The target was the head-tail connector protein of *Leuconostoc mesenteroides*.

Target sequence: MTVTVDNLKISLRVDSTVDDDLLNRYILAATNYIKNAIGTDDVKFYADDNISSLVDVHTGLLVMLYHKLIAQWRLLLSKVRVLTVSGAT

Starting minibinder sequence: SELTASSEEGLEIMILDLIGVFMAAKKNGYRLASLSARIIYIDKNGKRRERTIRAEKDLFELGDKIKDFLEENDAELEEIHIDYRLEPDPNQ

This is the structural model for those sequences.
């Protein structure tokens, strides 16, 4: 089973294509996070059905979290003219 | 680095990118030392004002605190300038 925009739309109860590009970005971000946490990009490692199933479940949960966070910020930012982000270590 | 966005899609991408920064930092043994937003808002009397709002945990908390502040003060948000600092995580 692979996380897809269509599967996410069912879980999020979305019935339009307005946010398809954003949902694809969520899937990519969540997948990259999980692969970085595991520490490998080996295609054969992820081909194992048990690994693939665990990745799919965690990817879906992260995407739902990202969607909720972005929805909150979207409302906050609806009239904002300028957003800056600055970071340091 | 400072990024500026002027479209709804650009703003959403910046927040998503920031989430990615925090996730990568955690993987590399860092944690969030501070997270704050300097906001520029129009108060109930129509005056343009500035406030710094701080969060300890994450962007959910920061967003909630900003929303609560604006509602409590009947204010309209115009600008947000998010600042964060990362530090080595002693629990790594």
């Amino acid at each position: 089973m692979t996380v897809t925009v269509d599967n996410l739309k069912i879980s999020l109860r979305v019935d339009s294509t307005v946010d398809d590009d954003l949902l694809n970005r969520y899937i990519l971000a969540a997948t990259n996070y999980i692969k970085n946490a595991i520490g490998t990009d080996d295609v054969k490692f992820y081909a194992d059905d048990n690994i693939s199933s665990l990745v799919d479940v965690h990817t879906g949960l992260l995407v739902m979290l990202y969607h909720k966070l972005i929805a909150q910020w979207r409302l906050l930012l609806s009239k904002v003219r300028v957003l800056t982000v600055s970071g340091a270590t | 680095s400072e990024l500026t966005a002027s479209s709804e899609e650009g703003l959403e991408i910046m927040i998503l990118d920031l989430i990615g920064v925090f996730m990568a930092a955690k993987k590399n043994g860092y944690r969030l030392a501070s997270l704050s937003a300097r906001i520029i808002y129009i108060d109930k009397n129509g005056k343009r004002r500035e406030r710094t709002i701080r969060a300890e945990k994450d962007l959910f908390e920061l967003g909630d605190k900003i929303k609560d502040f604006l509602e409590e003060n009947d204010a309209e948000l115009e600008e947000i300038h998010i600042d964060y600092r990362l530090e080595p995580d002693p629990n790594q």

All structures and binding effects described here were computed rather than measured, so however plausible, they remain predictions.

## Trial 1: K27L

K27L, in the binder's first helix, outperformed the starting design in silico. Lysine had touched only target N36, whereas leucine also lay against Y33 and A37. An aromatic ring and a methyl group probably made better partners for a hydrophobic side chain than for a charged one. This variant became the current lead.

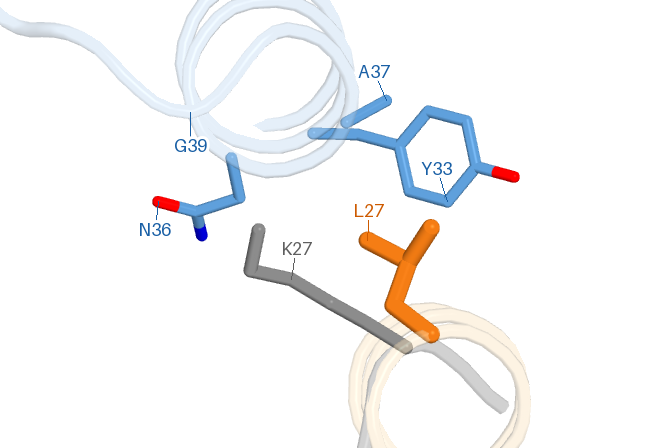
K27L near target Y33, N36 and A37, with the old side chain in gray, the new one in orange and target residues in blue. Throughout, dashed lines are the polar contacts of just the one model drawn; the text counts only contacts that most of the models share.

## Trial 2: L11Q

Adding L11Q in the same helix gave a design that outperformed the current lead in silico. Glutamine kept leucine's contacts with target L77 and L83 and added a hydrogen bond to the backbone of V80. It seemed to satisfy a polar group without sacrificing the surrounding packing. The current lead now carried K27L/L11Q.

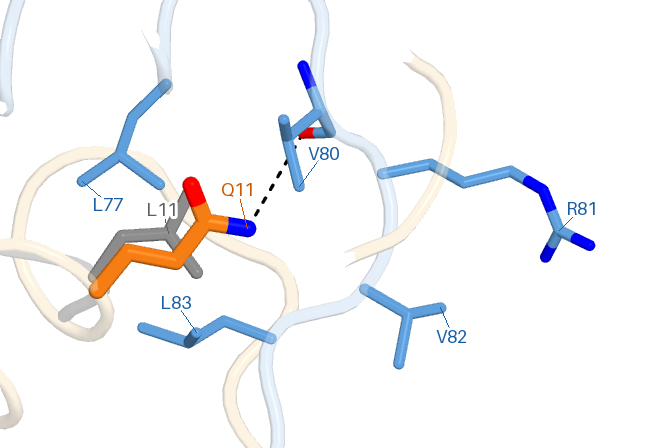
L11Q beside target L77, V80 and L83.

## Trial 3: G20I

With G20I, also in the first helix, the design underperformed in silico. Isoleucine reached target A29, where glycine had made no stable contact, but the binder lost contacts elsewhere with target L69, L76 and L77. The added bulk may have shifted how the binder sat, and glycine was retained.

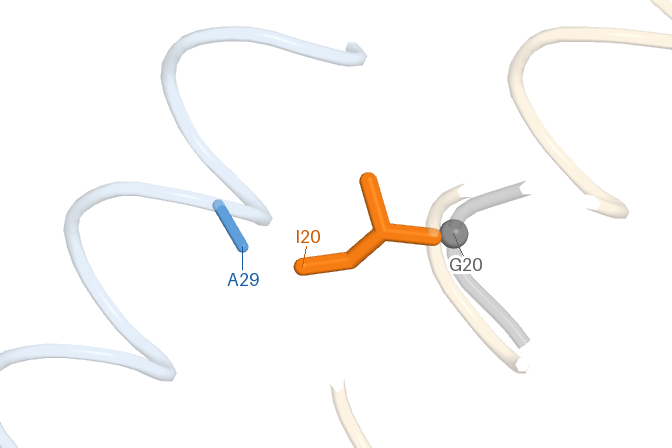
G20I next to target A29.

## Trial 4: E78Q/E79F/I80L

E78Q/E79F/I80L, in the binder's fourth strand, roughly matched the current lead in silico and was not adopted. Backbone hydrogen bonds to target R81, V82 and T84 survived. Binder position 79 lost its salt bridge to target R81, while position 80 exchanged target V80 for W73. The preserved strand pairing may explain the tolerance, although opposing effects could have cancelled.

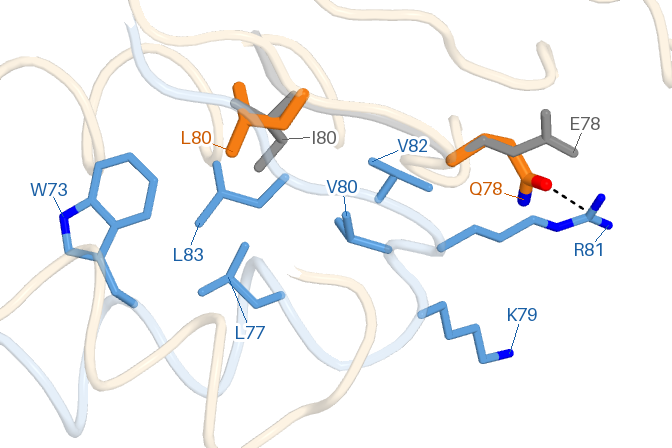
I80L and E78Q with target W73, V80, R81, V82 and L83.

## Trial 5: R48W

The third-strand substitution R48W underperformed in silico and was dropped. It removed a positive charge near target R81, which might have been expected to help, but tryptophan found no lasting partner. The salt bridge from binder E76 to target K79 also disappeared. These contacts did not clearly explain the result.

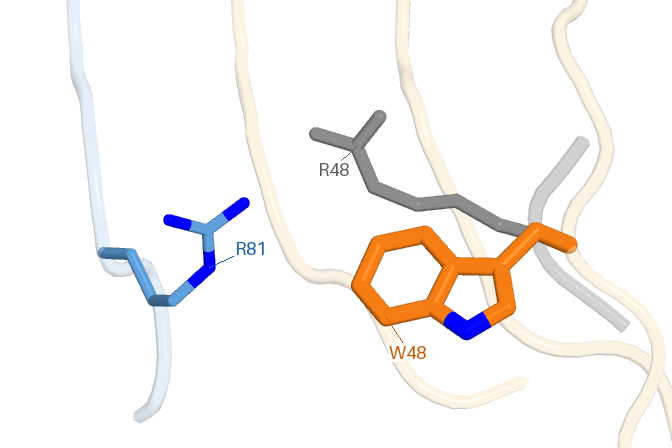
R48W and target R81.

## Trial 6: E12R

Reversing a first-helix charge with E12R made the design underperform in silico. Glutamate had formed a salt bridge with target R74. Arginine still lay against target I70 and R74 and found a new salt bridge with D19, but repulsion from R74 probably outweighed that gain. Glutamate stayed.

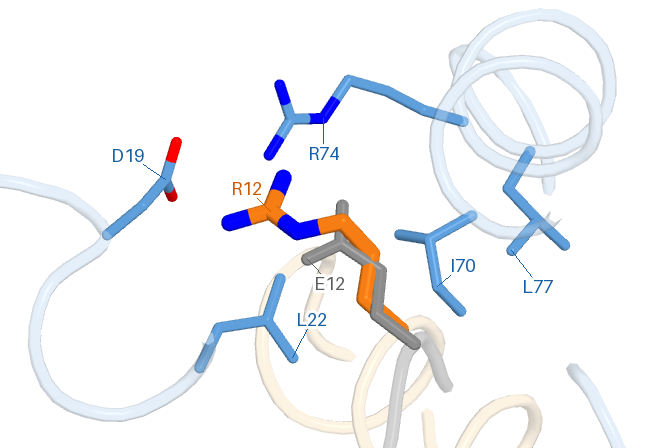
E12R among target D19, I70 and R74.

## Trial 7: Q11K

Q11K, in the first helix, underperformed the current lead in silico and was set aside. Lysine preserved glutamine's contacts and even added a hydrogen bond to the backbone of target L77. Taken together, leucine, glutamine and lysine suggested that this site rewarded hydrogen bonding but penalized a charge beside the target's hydrophobic L77 and L83.

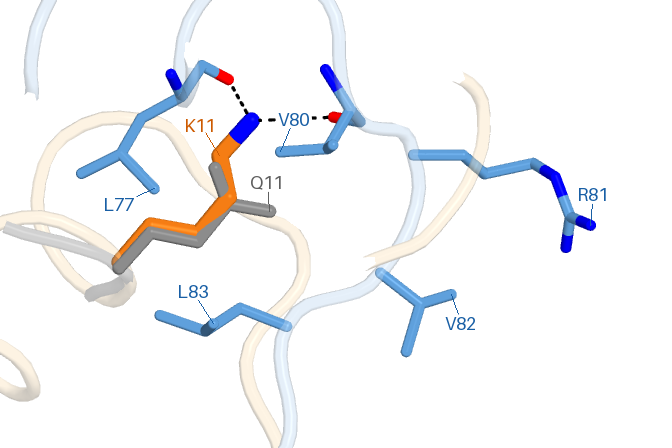
Q11K beside target L77, V80 and L83.

## Trial 8: I15M/F60I/D64L

Spanning both binder helices, I15M/F60I/D64L underperformed by a wide margin in silico and was discarded. Methionine lost isoleucine's contacts with target L69 and I70. The smaller side chain at binder position 60 no longer reached target L65 or K68, and leucine could not replace aspartate's hydrogen bond to target Q72. Any of these losses could have contributed.

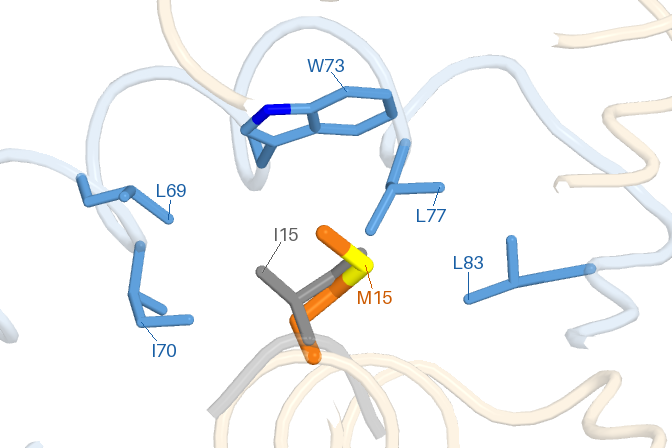
I15M with target L69, I70, W73 and L83.

## Trial 9: A5I

In the first strand, A5I underperformed in silico, so alanine remained. Both residues made the same backbone pairing with target L83, and isoleucine added no contact. Losses elsewhere included the hydrogen bond from binder Q11 to target V80, suggesting that the larger side chain disturbed its neighbors.

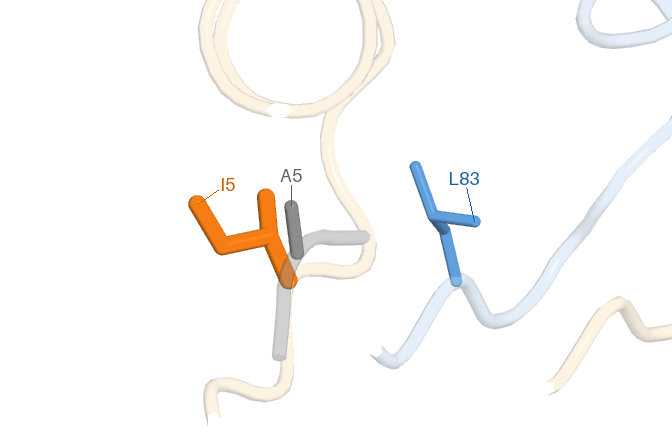
A5I next to target L83.

## Trial 10: I15W

The first-helix variant I15W heavily underperformed in silico and was not kept. Isoleucine had nestled among target L69, I70, W73 and L83, whereas tryptophan touched only W73. Its broad, rigid ring probably could not fit the same space. Methionine had also lost contacts here, consistent with a need for shape as well as hydrophobicity.

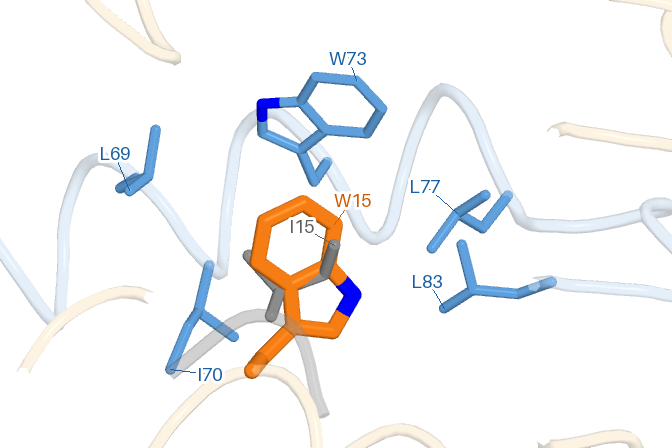
I15W among target L69, I70, W73 and L83.

## Trial 11: I80R

I80R, in the fourth strand, greatly underperformed in silico and was rejected. Isoleucine had rested against target V80 and L83 while its backbone paired with V82 and T84. With arginine, the complex could not be modelled reliably, so no new contacts could be assigned. Leucine had been tolerated in trial 4, which pointed to a long, charged side chain being unsuited to this hydrophobic site.

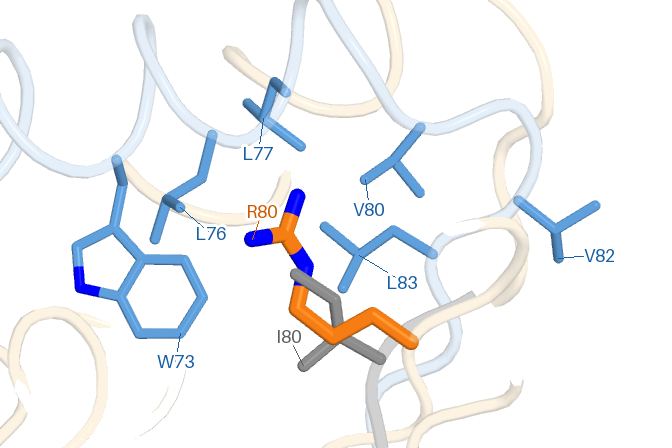
I80R with target V80, V82 and L83.

## Trial 12: L3F/E8T/Y84F

The combination L3F/E8T/Y84F underperformed in silico and was not carried forward. Binder strand positions 3 and 84 kept their interactions with the target's V85 to A88 segment, while helix position 8 lost a marginal contact with target R74. Some packing against target L69 and L76 also disappeared. No single substitution could be blamed.

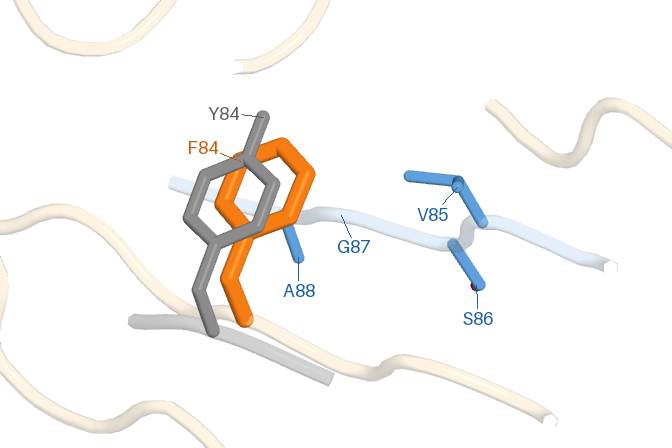
Y84F along target V85, S86, G87 and A88.

## Trial 13: E78L

E78L, in the fourth strand, performed on a par with the current lead in silico and was not adopted. Both residues bonded to target R81 through the backbone, which probably made side-chain identity unimportant. The salt bridge from binder E76 to target K79 vanished without evident cost.

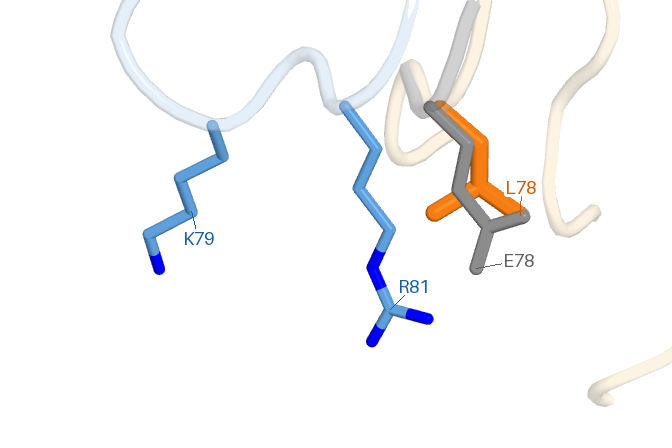
E78L near target K79 and R81.

## Trial 14: D64Q

Introducing D64Q into the second helix caused the design to underperform in silico. Aspartate had hydrogen-bonded to target Q72, which glutamine only grazed, and binder F60 lost contact with target L65. The shorter, charged side chain apparently suited that bond better, and it was retained.

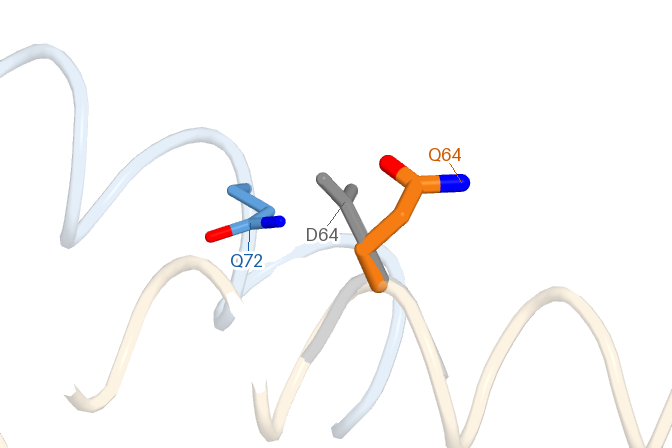
D64Q beside target Q72.

## Trial 15: E2S/I19Q/D83N

E2S/I19Q/D83N outperformed the current lead in silico and replaced it. In the first strand, glutamate's packing against target T84 and S86 gave way to a hydrogen bond from serine to S86. In the first helix, glutamine kept isoleucine's contacts with target Y66 and L69. In the fourth strand, asparagine only brushed target S86, as aspartate had. The new hydrogen bond was a plausible contributor, but none of the substitutions was tested alone.

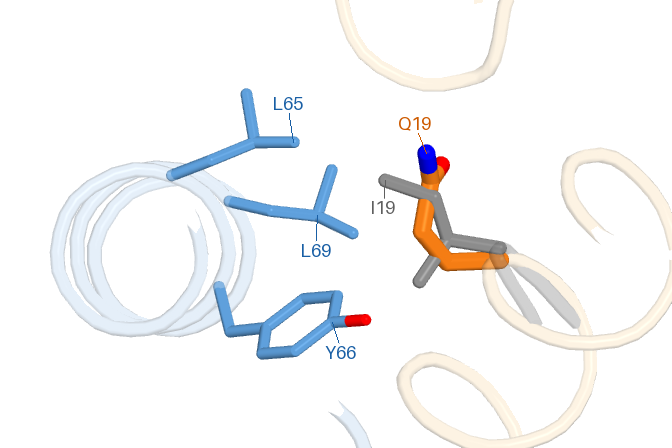
I19Q with target L65, Y66 and L69.

## Trial 16: L62V

The second-helix substitution L62V left performance in silico essentially unchanged. Valine contacted target W73 just as leucine had, suggesting that either aliphatic side chain could serve against the ring. Leucine was kept.

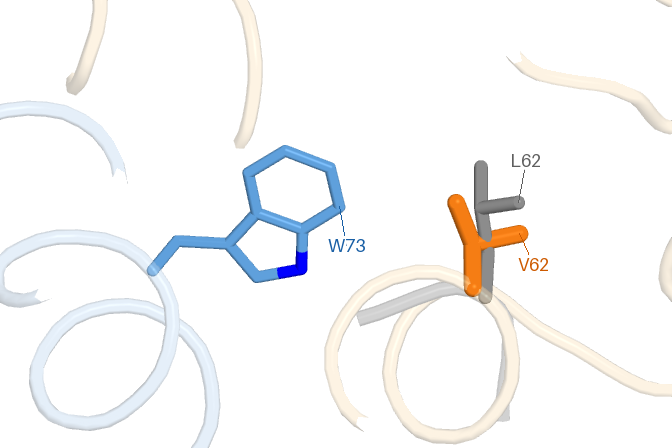
L62V next to target W73.

## The final design and the target's preferences

The best design came from trial 15. It carried E2S/L11Q/I19Q/K27L/D83N, far outperformed the starting design in silico, and had a confidently predicted interface.

Final sequence: SSLTASSEEGQEIMILDLQGVFMAAKLNGYRLASLSARIIYIDKNGKRRERTIRAEKDLFELGDKIKDFLEENDAELEEIHINYRLEPDPNQ

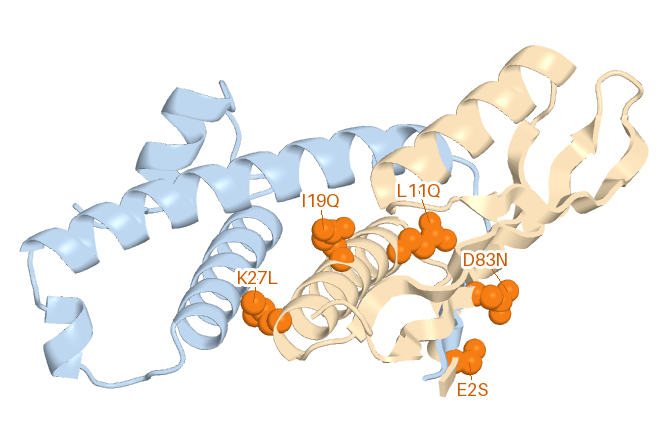
The final complex, with the target in pale blue, the binder in pale orange and side chains that differ from the start as orange spheres.

The predictions favored a binder that paired its first and fourth strands with the target's R81 to A88 segment and covered the target's helical surface around L69 and W73. The most sensitive binder positions tested singly were 15 and 80, both well served by compact, branched hydrophobic side chains. Leucine suited position 27, against target Y33 and A37, and binder F60 covered target L65, K68 and L69.

Among the binder's polar residues, the predictions favored neutral glutamine at 11 for the backbone of target V80, glutamate at 12 for target R74, and aspartate at 64 for target Q72. Binder S2, Q19 and N83 were supported only as a group, while positions 62 and 78 tolerated the changes tried. The predictions argued against added bulk at 5, 15 and 20, tryptophan at 48, and positive charge at 11, 12 and especially 80.